The site on this target, a 4'-phosphopantetheinyl transferase superfamily protein from Streptomycetaceae, posed a problem of mixed chemistry. A strand rich in valine and alanine lay beside an alanine-rich helix, with aromatic residues and arginines nearby. A binder had to cover nonpolar surface while accommodating backbone groups and positive charges. All structures and binding effects here were computed, not measured, and could be mistaken.

Target sequence: MPPRRRTDFLTGRSALHRALRAAGLAADAVLCDGPRPLLPEGVSASISHSGGVAVAVAGPWDRFRTLGVDLELSSLPLEAAHLVLRGPETRLLRGAPDAAARRLLTLYSAKEAAFKALSPVIGPELLGLRDIRLEASADGYLAQATRQPGPLLHVSTRQLPQGVLCWAVPQG

Starting binder, 72 residues: MRVRFRSRDSSSALQRVFVYRDDDGRVRSLLIRIAYPDGRYVPVFVERNREILESLLAVFSDDDFRREPEED

The predicted pose of the binder on its target:
Amino acid sequence: MPPRRRTDFLTGRSALHRALRAAGLAADAVLCDGPRPLLPEGVSASISHSGGVAVAVAGPWDRFRTLGVDLELSSLPLEAAHLVLRGPETRLLRGAPDAAARRLLTLYSAKEAAFKALSPVIGPELLGLRDIRLEASADGYLAQATRQPGPLLHVSTRQLPQGVLCWAVPQG
Amino acid sequence: MRVRFRSRDSSSALQRVFVYRDDDGRVRSLLIRIAYPDGRYVPVFVERNREILESLLAVFSDDDFRREPEED
């Protein structure tokens, strides 16, 4: 009479399982406990769902101490900028209003990816997206926590007509 | 079956995109392999919602990537 609920839940994480296999990592021991997966030793991973799409990234922990991914298939009003951005970061929104709205969504998603990567390392002291500083770079953004020691991340972005995909890895 | 694309301008990372199709030829999933200059690489796996997958694939096919000759 043992319950099978935890086992069935683990096998429902198709995208994460596929990302782990693509990285050459052990996928059999993936557990899901609430909003984040319980990963085998030696694994870093992140998942995101939006608009019926599932996204996962995974890698070996000795090469990627942290990982994050975020998919956004919706819009943010410019009025939400103060919830996402720190004051100096508002200069990243310069330009026409429609381009600024798209950039705000991109910055939001970049910070979400960075937050997912930093949260396991920093812990509960990382409270939200305003605790993450972004700086523009040639290939995306550099991200780091503003008040806690933590790794410097690179966040890559891919624009879609319907939204944006971002992933965060340790800056090498 | 998968088709491979390689990024044309890799300033920090080389990206290859593998397209997996189902038996009727529709895109089922994408694997984006990102290879960093320091020898690290990571897969980003994307599945479900064929319309979104096709949009993402079109981005890789146009300006930033070229199709490689090797196919599954």
């Amino acid at each position: 009479m043992p319950p099978r609920r935890r086992t069935d839940f683990l096998t429902g994480r198709s995208a994460l399982h596929r990302a782990l296999r693509a990285a050459g990592l052990a996928a059999d021991a993936v557990l899901c406990d609430g909003p984040r997966p319980l990963l085998p030793e030696g694994v870093s991973a992140s998942i995101s769902h939006s608009g019926g799409v599932a996204v996962a990234v995974a890698g070996p922990w000795d090469r990627f101490r942290t990982l994050g991914v975020d998919l956004e298939l919706s819009s943010l009003p410019l009025e939400a900028a103060h919830l996402v951005l720190r004051g100096p970061e508002t200069r990243l929104l310069r330009g026409a209003p429609d381009a600024a709205a798209r950039r705000l969504l991109t910055l939001y998603s970049a910070k979400e990816a960075a937050f997912k990567a930093l949260s396991p390392v920093i812990g509960p002291e990382l409270l939200g997206l305003r605790d993450i500083r972004l700086e523009a770079s040639a290939d995306g953004y550099l991200a780091q926590a503003t008040r806690q020691p933590g790794p410097l991340l690179h966040v890559s972005t891919r624009q879609l007509p319907q939204g944006v995909l971002c992933w965060a890895v340790p800056q090498g | 079956m998968r088709v491979r694309f390689r990024s044309r301008d890799s300033s920090s990372a080389l990206q290859r995109v593998f397209v997996y199709r189902d038996d009727d030829g529709r895109v089922r999933s994408l694997l984006i392999r990102i290879a960093y200059p320091d020898g690290r690489y990571v897969p980003v796996f994307v599945e479900r919602n064929r319309e979104i997958l096709e949009s993402l694939l079109a981005v890789f096919s146009d300006d930033d990537f070229r199709r490689e000759p090797e196919e599954d």

The binder's third strand paired with the target's backbone at Ala54 and Ala56, while its second strand and its helix supplied flanking contacts. Every change was made in the binder and judged against the baseline, the best design up to that point.

## Variant 1

Given Pro43Asp/Phe60Arg, the binder was predicted to bind worse. Pro43, in strand 3, had rested against the target's Ala22 and Ala23, and loop residue Phe60 against its Arg158. The variant could not be placed reliably, but a carboxylate beside methyl groups and an arginine facing another arginine were both plausible liabilities.

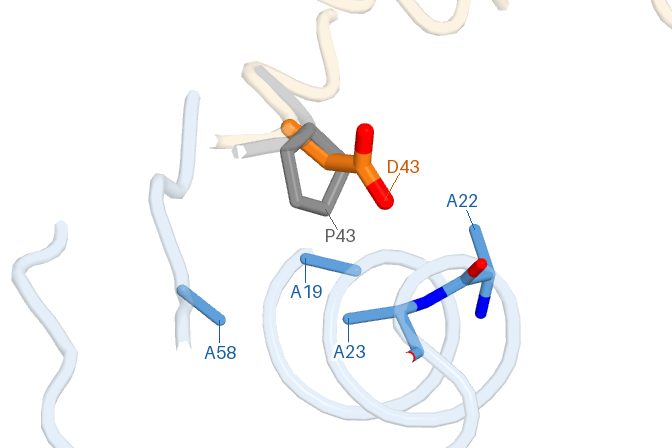
Pro43Asp beside the target's Ala22 and Ala23, with the old side chain gray, the new one orange and target residues blue. The close-ups each come from a single predicted structure, whose polar contacts are dashed; the text counts only contacts that most of the models share.

## Variant 2

The Gln15Glu/Glu47Asp variant's engagement with the target likely faded. Gln15, in strand 1, had hydrogen-bonded to the target's Arg158. Glu47, in strand 3, had hydrogen-bonded to the target's Ser14 and Ala15 backbone while pairing its own backbone with Ala54. No dependable complex emerged; aspartate, one methylene shorter, may have fallen short of the target's helix.

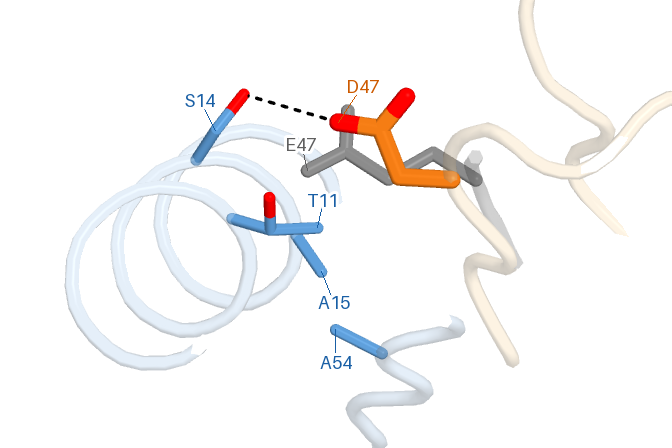
Glu47Asp near the target's Ser14, Ala15 and Ala54.

## Variant 3

The Glu47Pro/Phe65Asp variant showed reduced binding in the prediction, and its position was uncertain. Loop residue Phe65 had made no lasting target contact, which left position 47 the likelier cause. Proline lacks both a carboxylate and a backbone NH, so it could have disrupted helix contacts and strand pairing together.

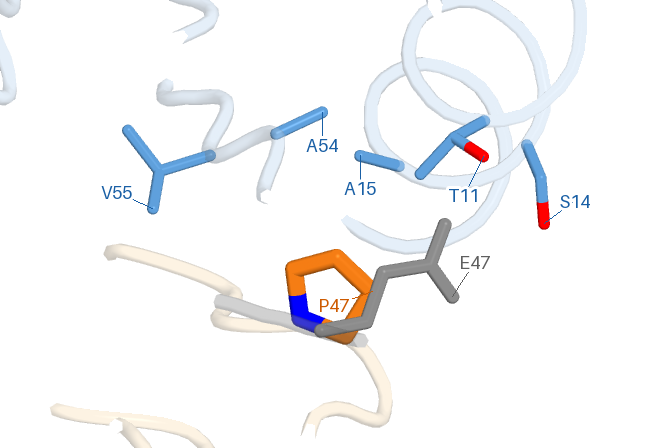
Glu47Pro near the target's Ser14, Ala15 and Ala54.

## Variant 4

The predicted effect of Arg40Ser/Ser55Asp on binding was strongly positive. Arg40, in strand 3, had lain against the target's Arg63 and Phe64, bonding to the Arg63 and Pro170 backbones. Serine kept the Phe64 contact and hydrogen-bonded to Arg63, perhaps relieving repulsion between arginines. In the binder's helix, Asp55 traded serine's bond to the target's Gln162 for contact with Pro161.

The binder's Tyr36 also gained a bond to the target's Pro170 backbone, and its Ile32 reached Trp167. Neither change could claim the gain alone, and both entered the baseline.

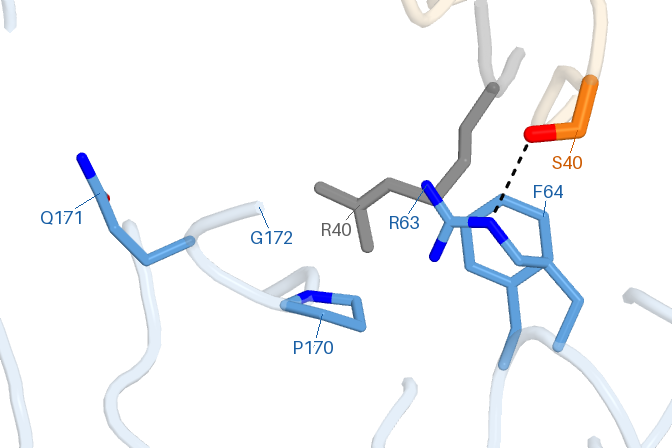
Arg40Ser near the target's Arg63, Phe64 and Pro170.

## Variant 5

With Val46Ile/Ile52Val, the modelled binder held the target much less firmly. Ile46, in strand 3, still touched the target's Val55, while the shortened helix residue 52 shifted from the target's Val53 to Gly52. Farther away, the Ile32 contact and Tyr36 bond just gained disappeared. Moving a single methylene may have unsettled a close fit.

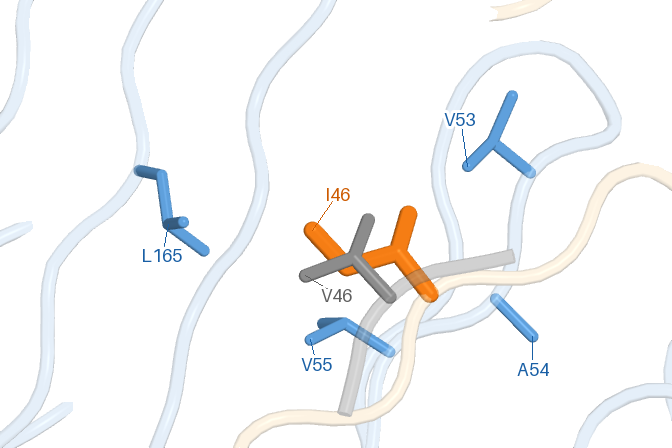
Val46Ile near the target's Val53, Val55 and Leu165.

## Variant 6

Given Ile32Gln/Glu47Asp, the binder was expected to bind far worse, and no trustworthy arrangement was found. Glutamine put a polar amide in strand 2 where isoleucine had met the target's Trp167. Shortening Glu47 again threatened its bonds to the target's helix, which in this baseline included a salt bridge with Arg18.

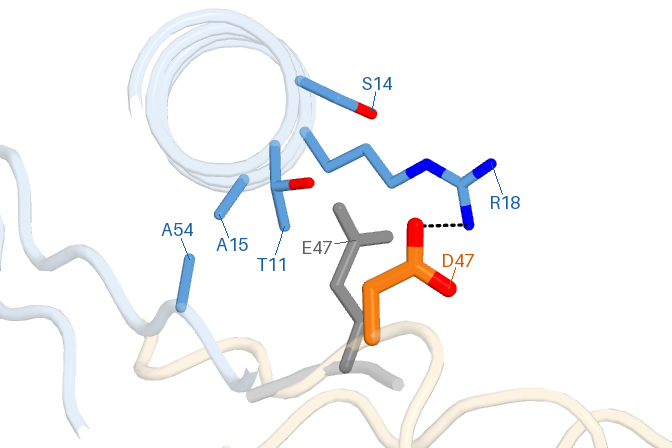
Glu47Asp near the target's Ser14, Ala15 and Arg18.

## Variant 7

The Arg48Leu/Ile52Met variant's engagement likely faded sharply, leaving its placement unresolved. Loop residue Arg48 had only grazed the target, whereas Ile52 had sat against the target's Val53. Flexible methionine may have fitted there less well than branched isoleucine, though leucine could also have disturbed the loop.

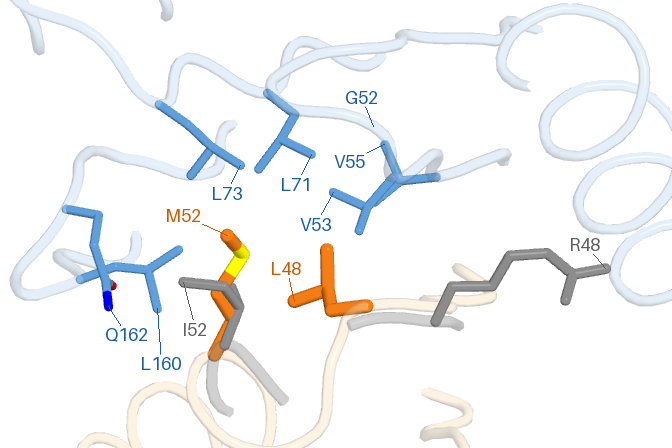
Arg48Leu/Ile52Met near the target's Gly52, Val53 and Leu73.

## Variant 8

The Ala13Phe/Val59Asp variant showed improved predicted binding. Loop residue Ala13 had lacked a steady partner, but phenylalanine reached the target's His154 and Val169. In the binder's helix, Val59 had merely leaned on the target's Arg158. Aspartate kept that contact, added a salt bridge and a main-chain hydrogen bond to it, and bonded to the Gln159 backbone.

Meanwhile, the binder's Gln15 switched from the target's Arg158 to Ser156 and Trp167. Extra nonpolar coverage and charge pairing probably both helped, and the pair was carried forward.

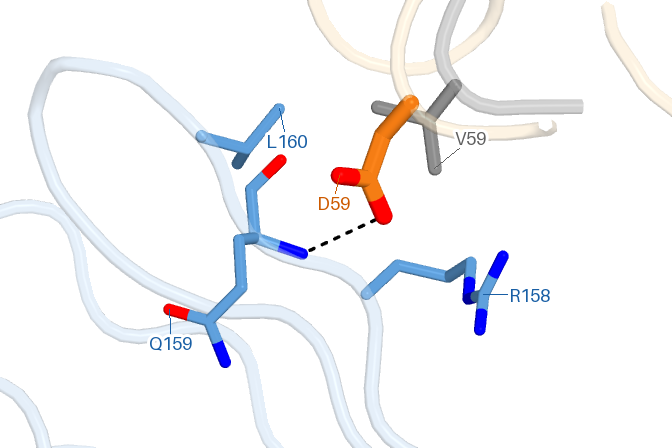
Val59Asp near the target's Arg158, Gln159 and Leu160.

## Variant 9

The computed effect of Tyr36Leu/Phe45Val was strongly negative, with no reliable complex. Tyr36, in strand 2, had touched the target's Phe64 and Gly172 and bonded to its Pro170 backbone. Phe45, in strand 3, had covered the target's Ala15, Arg18 and Ala19. Smaller aliphatic groups probably could not span these surfaces, and leucine offered no hydroxyl.

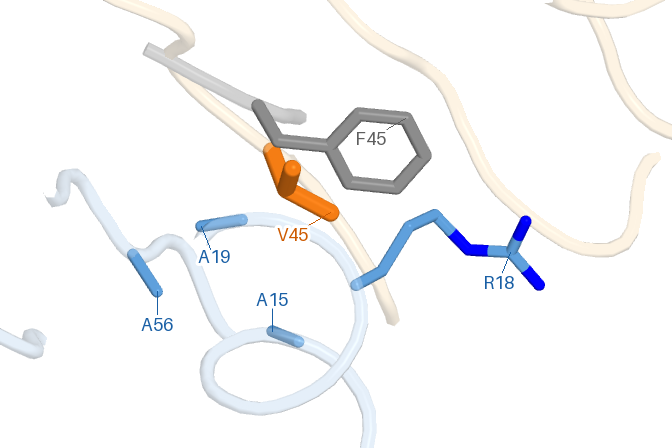
Phe45Val near the target's Ala15, Arg18 and Ala19.

## Variant 10

With Tyr36Phe/Glu47Arg, the binder was predicted to hold the target far less firmly and could not be positioned with confidence. Phenylalanine kept the ring but lost the hydroxyl that presumably bonded to the target's Pro170. Arginine replaced the hydrogen-bond acceptor facing the target's Ser14 and Ala15 and brought positive charge near Arg18. Either could have sufficed.

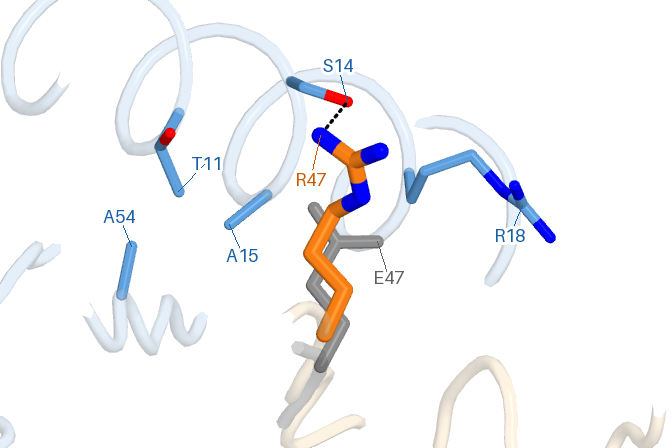
Glu47Arg near the target's Ser14, Ala15 and Arg18.

## Variant 11

Given Asn49Phe/Asp59Glu, the binder was expected to bind much worse. Loop residue Asn49 had bonded to the target's Gly51 backbone and touched Gly52 and Val53; phenylalanine met Thr11 instead. Glu59 retained none of aspartate's contacts with the target's Arg158 and Gln159. Charge alone seemed insufficient, although the phenylalanine might have displaced the binder.

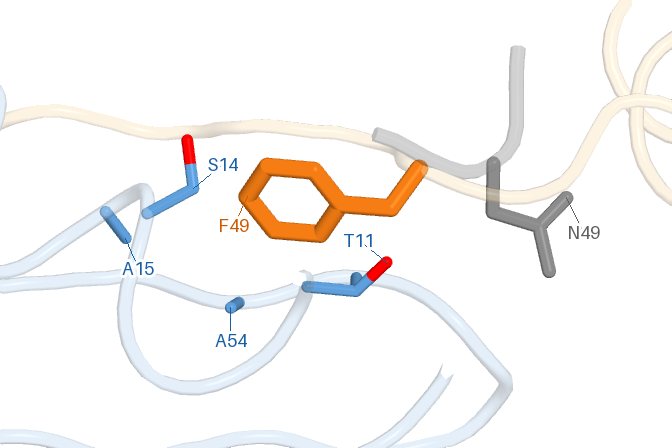
Asn49Phe near the target's Thr11, Ser14 and Ala15, with the old binder laid onto the new pose.

## Variant 12

The Pro43Met/Val46Trp variant's engagement likely faded greatly, and its binding geometry remained uncertain. Methionine stayed nonpolar opposite the target's Ala22 and Ala23. Tryptophan, however, put a large ring system where valine had fitted against the target's Val55. Crowding between the paired strands was a plausible, unproven cause.

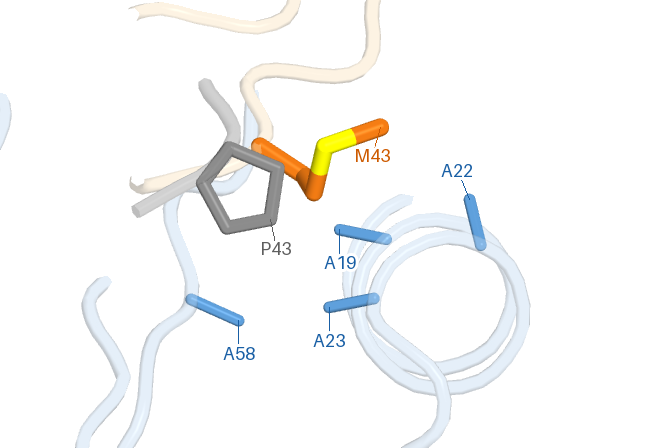
Pro43Met near the target's Ala19, Ala22 and Ala23.

## Variant 13

The Asp38Gln/Glu47Tyr variant showed greatly reduced binding in the model, without a credible complex. Neutral glutamine could not keep loop residue Asp38's salt bridge with the target's Arg63. Tyrosine was probably a bulky, poor substitute for the carboxylate bonded to the target's Ser14 and Ala15.

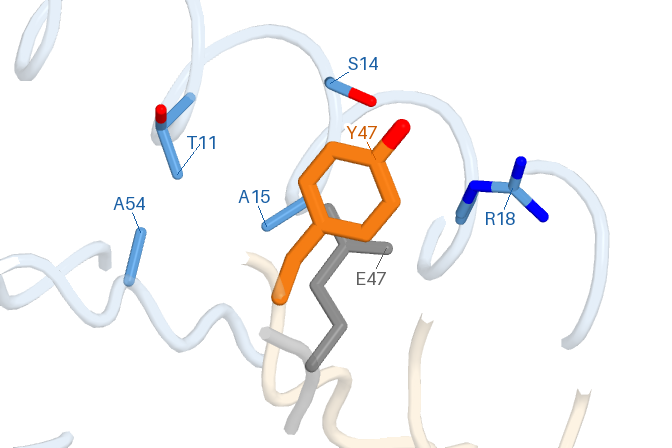
Glu47Tyr near the target's Ser14, Ala15 and Arg18.

## Variant 14

The predicted effect of Arg28Gly/Phe60Asp was strongly negative. Glycine removed a positive charge near the target's Arg18, but may have loosened the binder's strand 2. Asp60 formed a salt bridge with the target's Arg158, giving up phenylalanine's nonpolar contacts with that residue and Trp167. The binder's Asp59 also lost its backbone-mediated hydrogen bonds. Two attractive changes in charge apparently failed to repay these losses.

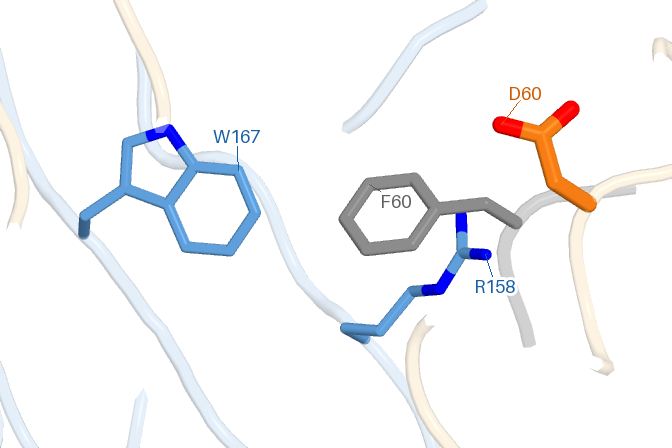
Phe60Asp near the target's Arg158 and Trp167.

## Variant 15

With Glu47Lys/Asp59Tyr, the modelled binder held the target far less firmly and found no dependable placement. Both carboxylates had been hydrogen-bonded to the target, one at Ser14 and Ala15, the other at Gln159. Lysine presumably faced repulsion from the target's Arg18, and tyrosine could not form a salt bridge with its Arg158.

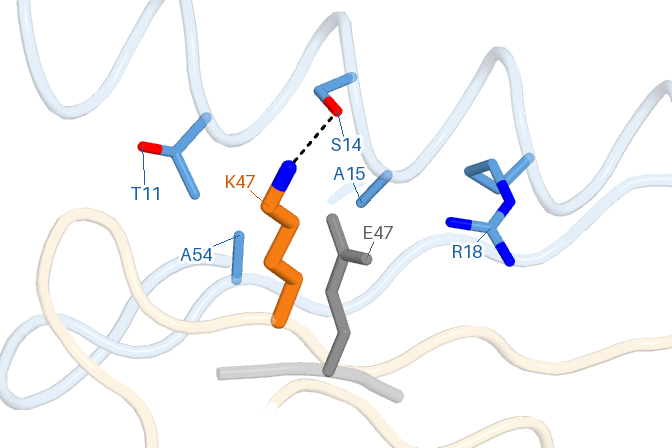
Glu47Lys near the target's Ser14, Ala15 and Arg18.

## Variant 16

Given Pro43Tyr/Arg48Gly, the binder was predicted to bind better. Tyrosine preserved proline's contacts with the target's Ala22 and Ala23, hydrogen-bonded to the Ala22 backbone, and extended strand pairing to Ala58. A restored backbone NH probably allowed that pairing, though the earlier aspartate and methionine had one too and fared poorly alongside their partner changes.

Gly48, like arginine, hardly met the target, but its flexibility may have let the binder's Asn49 form a new backbone bond with the target's Gly52. The binder's Ile34 regained the target's Trp167, while its Ser12 and Gln15 lost hydrogen bonds. Both changes joined the baseline.

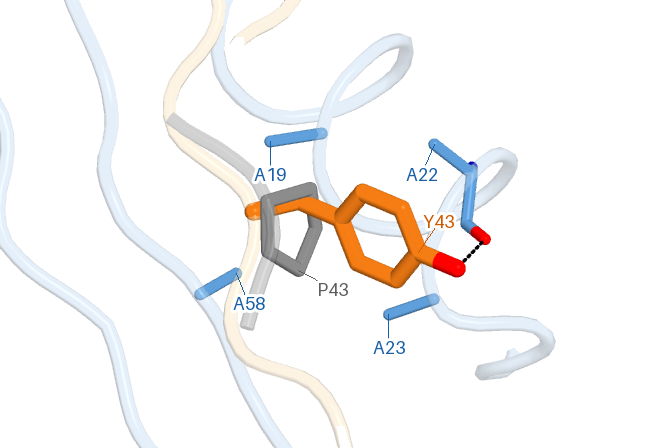
Pro43Tyr near the target's Ala22, Ala23 and Ala58.

## Variant 17

The Val42Ala/Asn49Asp variant's engagement likely remained about steady. Alanine, in strand 3, kept the target's Phe64 but lost Leu67. Asp49 preserved the bond to the target's Gly52, which used only backbone atoms. At the target's Trp167, the binder's Gln15 gained contact as Ile34 lost it. These small shifts may have balanced, and the baseline was retained.

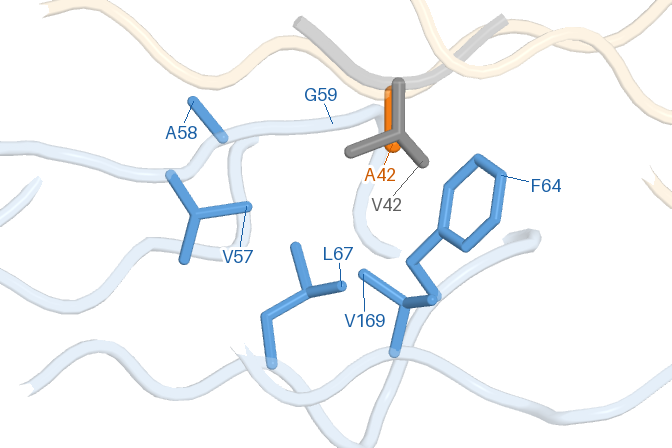
Val42Ala near the target's Val57, Phe64 and Leu67.

## What the target wanted

The best design was variant 16, carrying Ala13Phe/Arg40Ser/Pro43Tyr/Arg48Gly/Ser55Asp/Val59Asp. It was predicted to bind far better than the start, through a confidently modelled interface.

Final binder: MRVRFRSRDSSSFLQRVFVYRDDDGRVRSLLIRIAYPDGSYVYVFVEGNREILEDLLADFSDDDFRREPEED

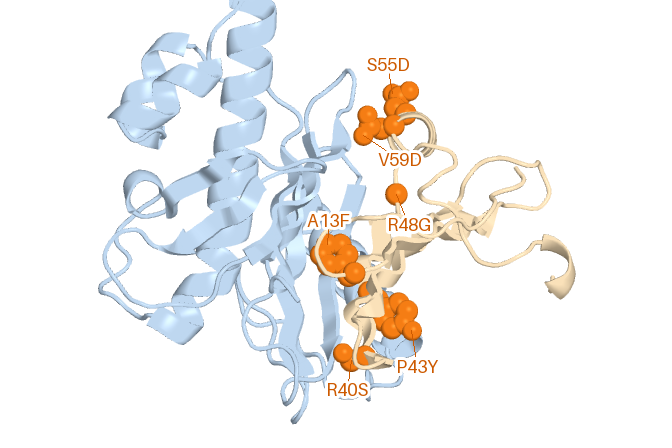
The final complex, with the target pale blue, the binder pale orange and side chains that differ from the start as orange spheres.

The predictions favored a binder strand paired with the target at Ala54, Ala56 and Ala58. Along it, Tyr43 and Phe45 laid aromatic rings on the target's helix, compact Val44 and Val46 met the target's sheet, and Glu47 reached its Ser14 and Ala15. Every variant replacing Glu47 was predicted to bind worse, although each carried a second change.

Around that strand, the models favored nonpolar binder residues: Ile32, Ile34 and Phe60 at the target's Trp167, Ile52 at its Val53, and Phe13 at its His154. The binder's Tyr36 supplied both a ring and a hydrogen bond. The target's Arg63 was best met by Asp38 and a small polar Ser40, and its Arg158 by the short carboxylate of Asp59. Binder positions 42, 48 and 49 appeared to tolerate small residues.

With changes always paired, the cautions remained inferences. The predictions argued against proline in the pairing strand, extra bulk at 46, positive charge facing the target's arginines, and trading a well-seated nonpolar side chain for a salt bridge.